The target is the transcriptional regulatory protein TdiR from Hyphomicrobiales.

Target sequence: MGDLRRTIAVVDDDASIRRSVGRLVNAYGFANIEYASAEAFLVRDPAVAIDCLVLDIDLGGISGIELQHRLKEAGVNLPVIFITALEDNRLRTEAEREGCIAYLRKPFAGSVLIAAIKKALGL

Starting binder sequence: MTEEERQEMWLRQAQRAYSYLQRNKRKMSPGQRRRISDLMVAMLHAEDYEPVALKLMALAAEVAQ

The two are predicted to dock like this:
């Protein structure tokens, strides 16, 4: 039997946050795949199905916003939920211009993240 | 104030404290930085945001001096 669950990719360079978000989404019945960087996501096996991307803006290399831009340029149209530590209206405007389901400031409640994921998946 | 409004208030306080801590992270010890990560994780699982928000605010005050 194949895995019928929707798959959430989590991209965040903080291992503790990444792992905990992954466990949270798994507890709600989603599969998860973790990436420590935008670069790691970009070189992923494209055959791996991903249904939604939880994406930190504040990555050490390519930013989360730049990653979303590159994905759109490549014709990869994933629903994106941005997460960020920064309180910056220009960043929010830029993220919203690139397109996203939600923009969440850290710290966020798990229930808020799950609601955003369900919205991204049409659930 | 409803319970939902109270929780939203505490979440906003946690976010303000967290933003301050991130702007001042060069002043923080590795132990203090780990405490931020632990509190981020605690918020993910929190039903009542007040205890986590208070701990973030206390850490911010500690870093401020």
């Amino acid at each position: 039997m194949g895995d019928l669950r929707r798959t959430i990719a989590v991209v965040d360079d903080d291992a503790s946050i990444r792992r905990s978000v992954g466990r949270l989404v798994n507890a709600y019945g989603f599969a998860n795949i973790e990436y420590a960087s935008a670069e790691a996501f970009l070189v992923r096996d494209p055959a791996v199905a991903i249904d939604c991307l939880v994406l930190d803006i504040d990555l050490g290399g390519i930013s989360g916003i730049e990653l979303q831009h590159r994905l759109k340029e490549a014709g990869v149209n994933l629903p994106v939920i941005f997460i960020t530590a920064l309180e910056d209206n220009r960043l929010r405007t830029e993220a919203e211009r690139e397109g996203c389901i939600a923009y969440l400031r850290k710290p966020f409640a798990g229930s808020v993240l799950i609601a955003a994921i369900k919205k991204a998946l049409g659930l | 104030m409803t319970e939902e409004e109270r929780q939203e208030m505490w979440l906003r306080q946690a976010q303000r404290a967290y933003s301050y801590l991130q702007r001042n992270k060069r002043k923080m010890s590795p132990g203090q930085r780990r405490r931020i990560s632990d509190l981020m994780v605690a918020m993910l699982h929190a039903e009542d945001y007040e205890p986590v928000a208070l701990k973030l605010m206390a850490l911010a005050a500690e870093v401020a001096q």

All structures and effects described here come from a prediction model rather than experiment, and real binding may differ.

## Mutant 1: A14V and V41M

Would A14V with V41M hurt the binder's grip on the target?

Prediction: Yes, it would weaken binding greatly.

In the starting design, our first incumbent, Ala14 in helix 1 rests against the target's Pro107, and Val41 in helix 2 against the target's Ser20. The mutant cannot be placed on the target with confidence. Both side chains grow, so crowding is plausible, but either substitution could be responsible.

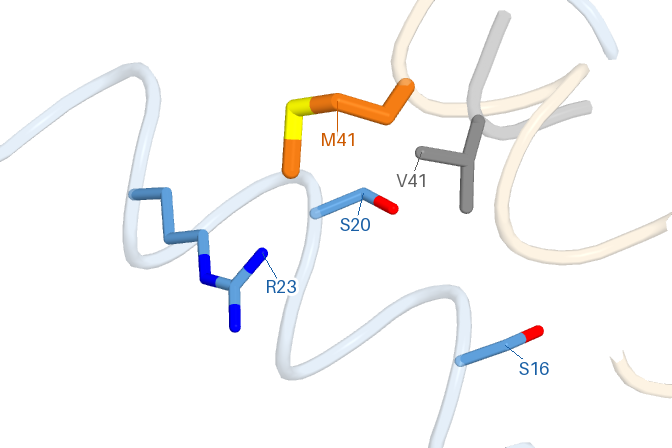
V41M near the target's Ser16, Ser20 and Arg23, with the old side chain gray, the new one orange and target residues blue. Here and below, any dashes link polar atoms that lie close in one sampled model; the description keeps to bonds found in a majority of the models.

## Mutant 2: R35E and L44M

Is a colleague right to expect that R35E with L44M binds more poorly than the incumbent?

Prediction: No, it binds more strongly.

Both positions lie in helix 2. Residue 35 reverses its charge but has no lasting contact with the target either way. Met44, like the leucine, packs against the target's Ser20, Val21 and Phe108 and shares a backbone hydrogen bond with Gly110, though it no longer packs on that glycine. Flexible methionine may fit this largely nonpolar patch better, but the contacts show no clear gain. This mutant becomes the incumbent.

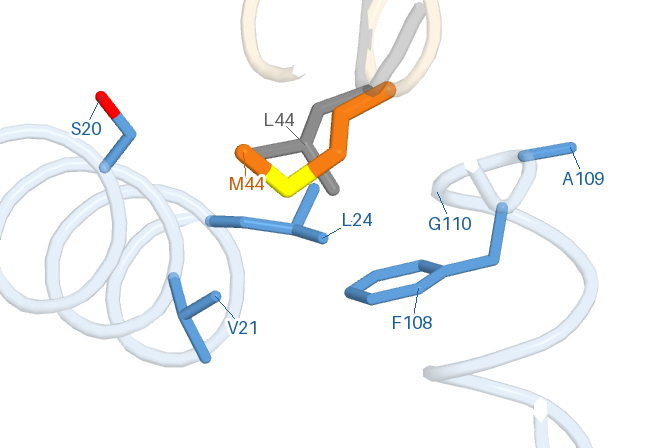
L44M among the target's Ser20, Val21, Leu24, Phe108 and Gly110.

## Mutant 3: R16K and S19R

Does R16K with S19R raise, lower or preserve binding?

Prediction: It lowers it sharply.

In helix 1, Arg16 grazes the target's Glu87 and Arg105, while Lys16 holds on to neither. Arg19 keeps the serine's packing on Glu87 and adds a salt bridge to it, but gives up a hydrogen bond to the backbone of the target's Ala85. The new charge pair apparently fails to offset the mutant's costs.

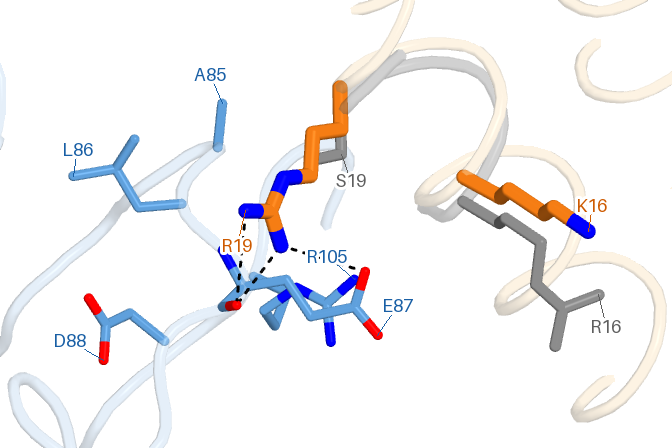
S19R and R16K beside the target's Ala85, Glu87 and Arg105.

## Mutant 4: R16H and L56F

Would R16H with L56F loosen the binder's hold?

Prediction: No, binding should hold steady.

His16 still brushes the target's Arg105 but no longer reaches Glu87. In helix 3, the larger Phe56 turns leucine's glancing contact with the target's Pro107 into real packing, while the binder's Met40 loses the target's Phe108. Gain and loss may cancel, and the incumbent stays.

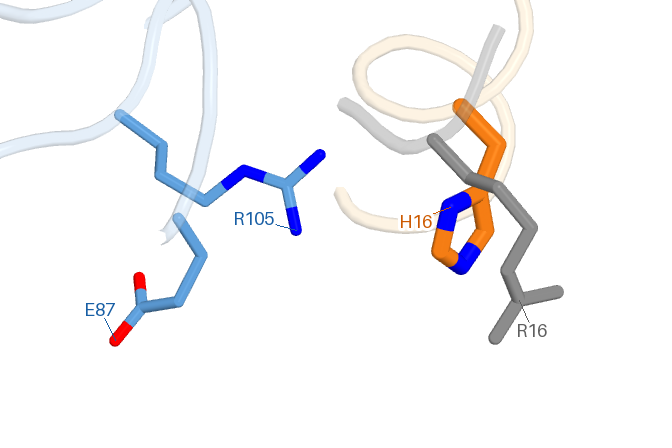
R16H next to the target's Glu87 and Arg105.

## Mutant 5: Q22K and E35R

Is it true that Q22K with E35R should bind less well than the incumbent?

Prediction: Yes, and by a wide margin.

Lys22 in helix 1 packs on the target's Ala85 as glutamine does, but here its positive charge lies close to the target's Lys106. The restored Arg35 stays clear of the target. Elsewhere, the binder's Ser37 loses its hydrogen bond to the target's Asp14, Ser19 leaves Glu87, and Met40 leaves Phe108. Repulsion in this pose may contribute, but so may undoing R35E.

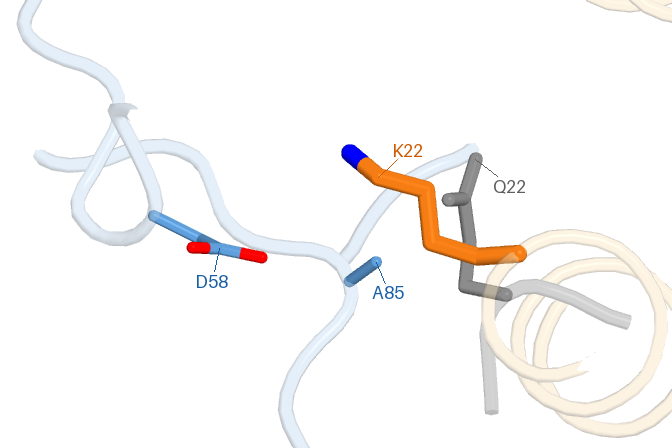
Q22K with the target's Asp58 and Ala85.

## Mutant 6: D38Y and L56F

Is binding raised, lowered or preserved by D38Y with L56F?

Prediction: It is preserved.

Asp38 in helix 2 only skims the target's Ser16, and tyrosine finds no stable partner. Phe56 again packs on the target's Pro107, and the binder's Met40 again loses the target's Phe108. The repeat suggests that the ring trades one contact for another. Neither substitution is kept.

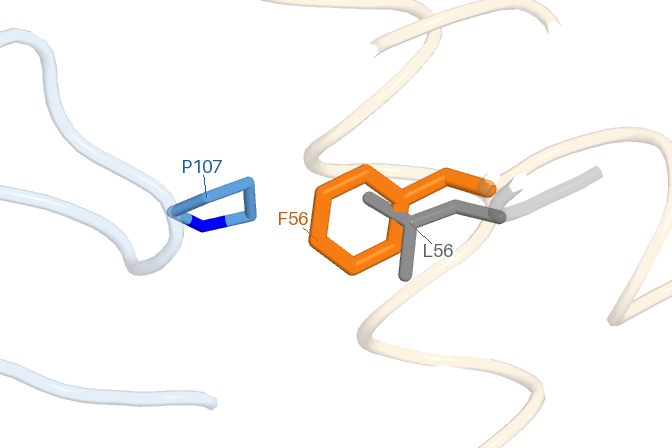
L56F beside the target's Pro107.

## Mutant 7: A14F and S37R

Would A14F with S37R hurt the binder's grip?

Prediction: Yes, it would weaken binding severely.

In the incumbent, Ala14 sits just within reach of the target's Pro107, and Ser37 in helix 2 hydrogen bonds to the target's Asp14. With two much larger side chains, no reliable binding arrangement emerges. Arginine could in principle pair with aspartate, which makes the bulky ring at 14 a suspect, though it is not tested alone.

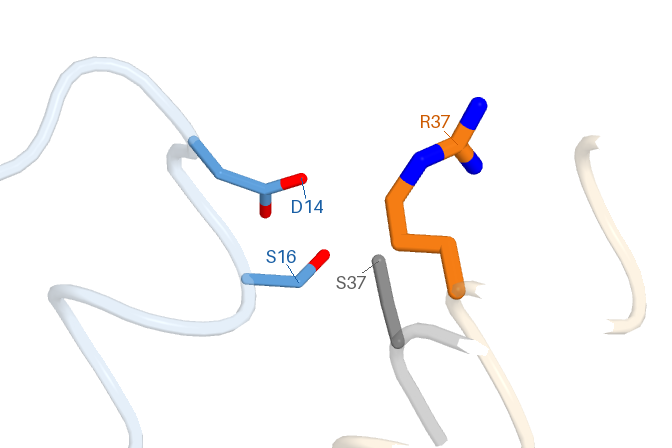
S37R near the target's Asp14 and Ser16.

## Mutant 8: S37N and Y49F

A colleague expects S37N with Y49F to bind more poorly than the incumbent. Is that so?

Prediction: No, binding is comparable.

Asparagine's amide takes over serine's hydrogen bond to the target's Asp14. In helix 3, Phe49 lies against the target's Ala109 just as tyrosine does, so the hydroxyl seems dispensable. Both contacts survive, and the incumbent stands.

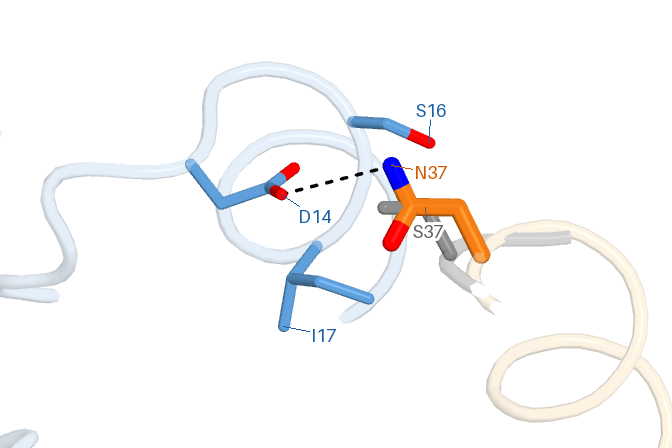
S37N with the target's Asp14, Ser16 and Ile17.

## Mutant 9: M43V and M44Y

Does M43V with M44Y strengthen, weaken or preserve binding?

Prediction: It preserves it.

In helix 2, Val43 keeps methionine's contact with the target's Pro107 and adds Phe108. Tyr44 retains the target's Ser20, Phe108 and backbone bond to Gly110, swaps Val21 for Leu24, and gains a hydrogen bond to Ser20.

The binder's Gln15 also gains packing on Lys106, and its Lys25 forms a salt bridge with Asp14. However, its Ser37, Val41 and Tyr49 lose their respective partners Asp14, Ser20 and Ala109. The contacts are reshuffled, and the incumbent remains.

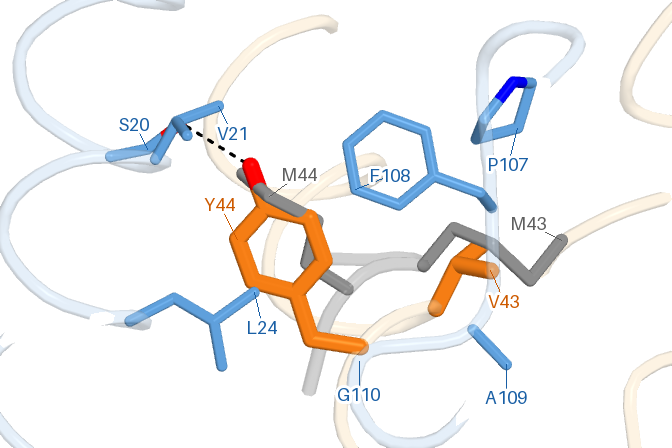
M44Y and M43V against the target's Ser20, Val21, Leu24, Pro107 and Phe108.

## Mutant 10: A14N and Y49R

Would A14N with Y49R weaken the binder's hold?

Prediction: Yes, drastically.

Asn14 presses more closely on the target's Pro107 than alanine does, bringing a polar amide against a nonpolar ring. Arg49 keeps only a trace of tyrosine's contact with the target's Ala109. Both look like poor chemical matches, even though the binder's Ser19 gains a hydrogen bond to the target's Arg105 and Met44 reaches Leu24.

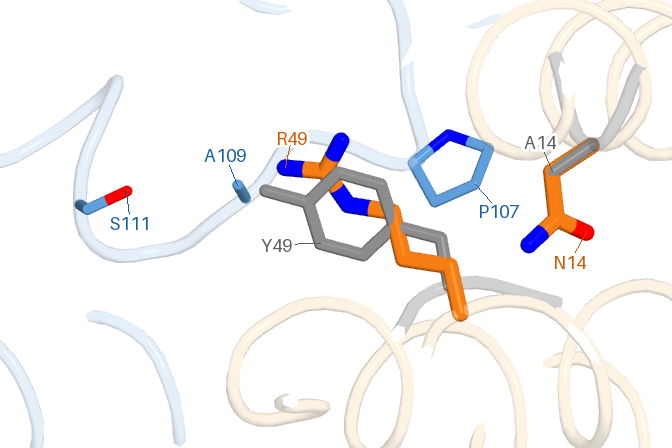
A14N and Y49R with the target's Pro107, Ala109 and Ser111.

## Mutant 11: L11V and S37N

Is a colleague right that L11V with S37N should bind less well than the incumbent?

Prediction: Yes, it binds more weakly.

Residue 11 in helix 1 grazes the target's Pro107 as either leucine or valine. Asn37 keeps the hydrogen bond to the target's Asp14 and adds packing on Ser16, so the contacts do not explain the drop. S37N is tolerated in mutant 8, which casts suspicion on valine, a poorer helix former than leucine.

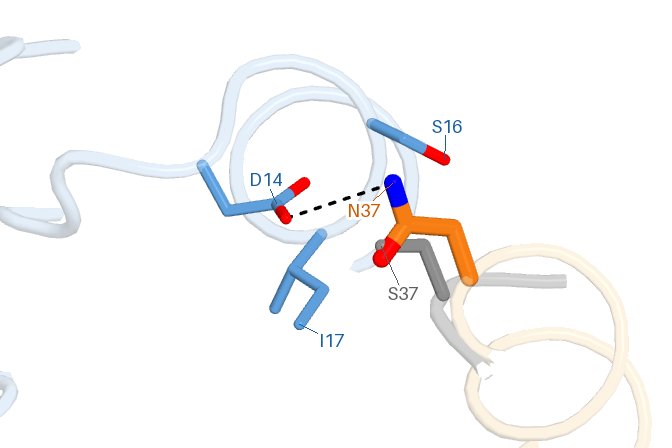
S37N beside the target's Asp14, Ser16 and Ile17.

## Mutant 12: Y18A, M40V and L56E

Do Y18A, M40V and L56E together raise, lower or preserve binding?

Prediction: They lower it steeply.

In the incumbent, Tyr18 in helix 1 covers the target's Ala85, Lys106 and Pro107, while Met40 in helix 2 spans Ile17 and Lys106 through Phe108. Both shrink, and the leucine at the edge of Pro107 becomes charged. No trustworthy pose results, perhaps because so much nonpolar cover around that proline goes at once.

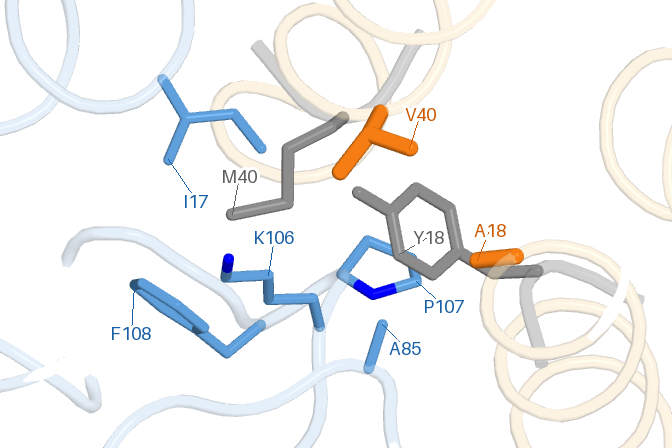
M40V and Y18A around the target's Ile17, Ala85, Lys106, Pro107 and Phe108.

## Mutant 13: Q15N and L56A

Would Q15N with L56A hurt the binder's grip?

Prediction: No, binding should stay about level.

Gln15 in helix 1 packs on the target's Arg105 and Pro107 and hydrogen bonds to their backbone. The shorter Asn15 loses the proline packing but still bonds along this loop, now including Lys106. Ala56 drops leucine's faint contact with Pro107.

The binder's Ser19 gains a hydrogen bond to Arg105 and its Met43 gains Phe108, while its Ser37 lets go of Asp14 and its Val41 of Ser20. The incumbent is unchanged.

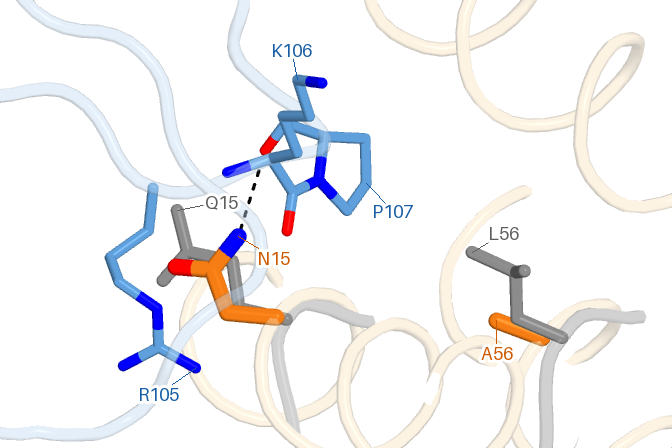
Q15N and L56A by the target's Arg105, Lys106 and Pro107.

## Mutant 14: M40A and V41I

Is it true that M40A with V41I should bind more poorly than the incumbent?

Prediction: No, it binds more tightly.

Ala40 surrenders methionine's broad packing and only brushes the target's Ile17 and Pro107, and the binder's Ser19 slips off Glu87. Ile41, however, extends valine's contact with the target's Ser20 to Ser16 and Ile17. Less bulk at 40 may let isoleucine settle along this target helix, though their effects cannot be separated. This mutant is the new incumbent.

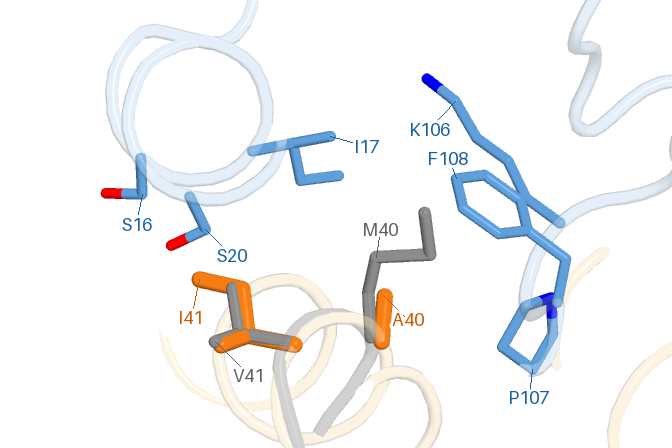
M40A and V41I facing the target's Ser16, Ile17, Ser20, Lys106, Pro107 and Phe108.

## Mutant 15: S19E, A40F and I41L

Is binding raised, lowered or preserved by S19E, A40F and I41L?

Prediction: It is preserved.

Glu19 trades serine's hydrogen bond to the target's Ala85 for one to the Glu87 backbone, packs on Ala85 and Leu86, and forms a salt bridge with Arg105. Phe40 fills out against the target's Ile17, Ser20 and Lys106 through Phe108, but Leu41 retains only a light touch on Ser20.

The binder's Arg23 gains Leu86, its Lys25 pairs with Asp14, and its Ser37 switches from Asp14 to Ser16. Meanwhile, its Gln15 loses a hydrogen bond to Arg105 and its Met44 leaves Phe108. These exchanges appear to balance, so the incumbent holds.

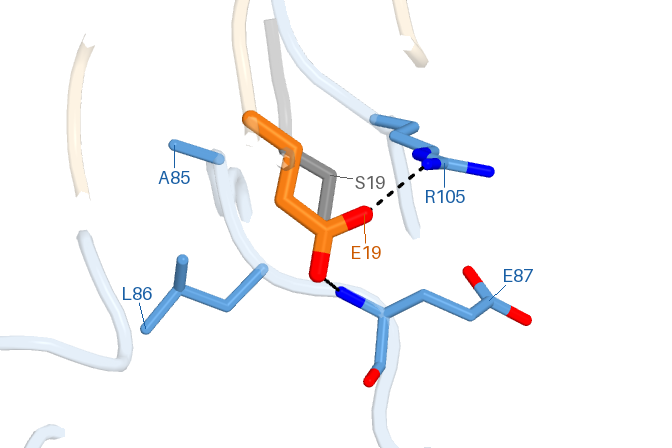
S19E among the target's Ala85, Leu86, Glu87 and Arg105.

## Mutant 16: S19A, Q22K and I36P

Would S19A, Q22K and I36P together loosen the binder's hold?

Prediction: No, they would improve it.

Ala19 exchanges serine's hydrogen bond to the target's Ala85 for packing on Glu87. Lys22 keeps glutamine's contact with Ala85, without the close approach to Lys106 seen in mutant 5. Residue 36 in helix 2 stays off the target as either isoleucine or proline.

The binder's Arg23 now forms a salt bridge with Glu87, and its Ser37 adds packing on Ile17. Proline, which tends to bend helices, may help reposition these neighbours, but no single substitution can claim the gain. All three enter the incumbent.

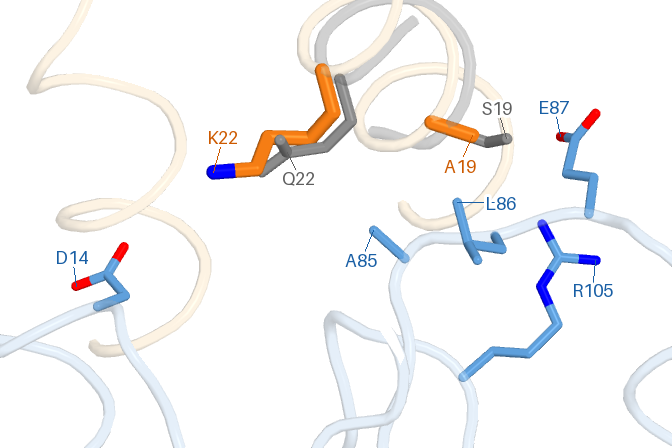
S19A and Q22K near the target's Asp14, Ala85, Glu87 and Arg105.

## Mutant 17: R16N and S37R

Is a colleague right to expect weaker binding from R16N with S37R than from the incumbent?

Prediction: Yes, your colleague is right.

Asn16 replaces arginine's glancing contacts with a hydrogen bond to the target's Arg105. Arg37 turns serine's hydrogen bond with the target's Asp14 into a salt bridge and packs on Asp14, Ser16 and Ile17, while the binder's Ala40 settles onto Pro107. These richer contacts do not explain the loss, though pinning down and partly burying a long charged side chain may carry a cost. The incumbent stays.

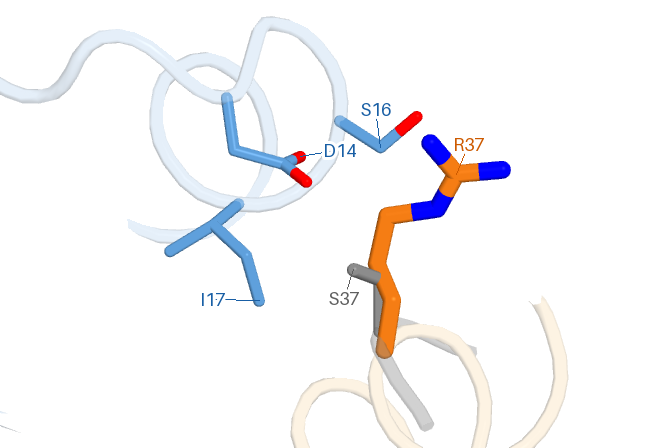
S37R against the target's Asp14, Ser16 and Ile17.

## What TdiR wants from a binder

The best design overall is mutant 16, which carries S19A, Q22K, R35E, I36P, M40A, V41I and L44M. Its interface is modelled with confidence, and it is predicted to bind far better than the starting design.

Final binder sequence: MTEEERQEMWLRQAQRAYAYLKRNKRKMSPGQRREPSDLAIAMMHAEDYEPVALKLMALAAEVAQ

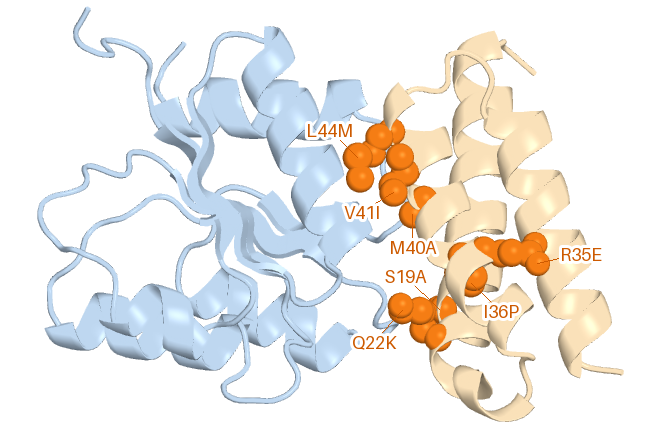
The final complex, with the target pale blue, the binder pale orange and side chains that differ from the start as orange spheres.

The predictions favor nonpolar cover over the target's Pro107 to Ala109, supplied by the binder's Tyr18, Met43, Met44 and an aromatic ring at 49. Met44 also meets the target's Ser20 and Val21 and bonds to the Gly110 backbone. Beside it, the favored pairing is a small Ala40 with Ile41 lying along the target's Ser16, Ile17 and Ser20.

For polar anchors, they favor an amide at binder position 15 for the backbone around the target's Arg105 and Pro107, and a compact hydrogen bond donor at 37 for the target's Asp14. At the target's Ala85 and Glu87, the preferred combination is the binder's Ala19 and Lys22, with Arg23 providing a salt bridge.

The predictions argue against enlarging the binder's Ala14, placing arginine at 19, 37 or 49, or stripping the cover from the target's Pro107, although each warning comes from mutants with several substitutions. Extra contacts, even salt bridges, are not enough on their own to improve predicted binding.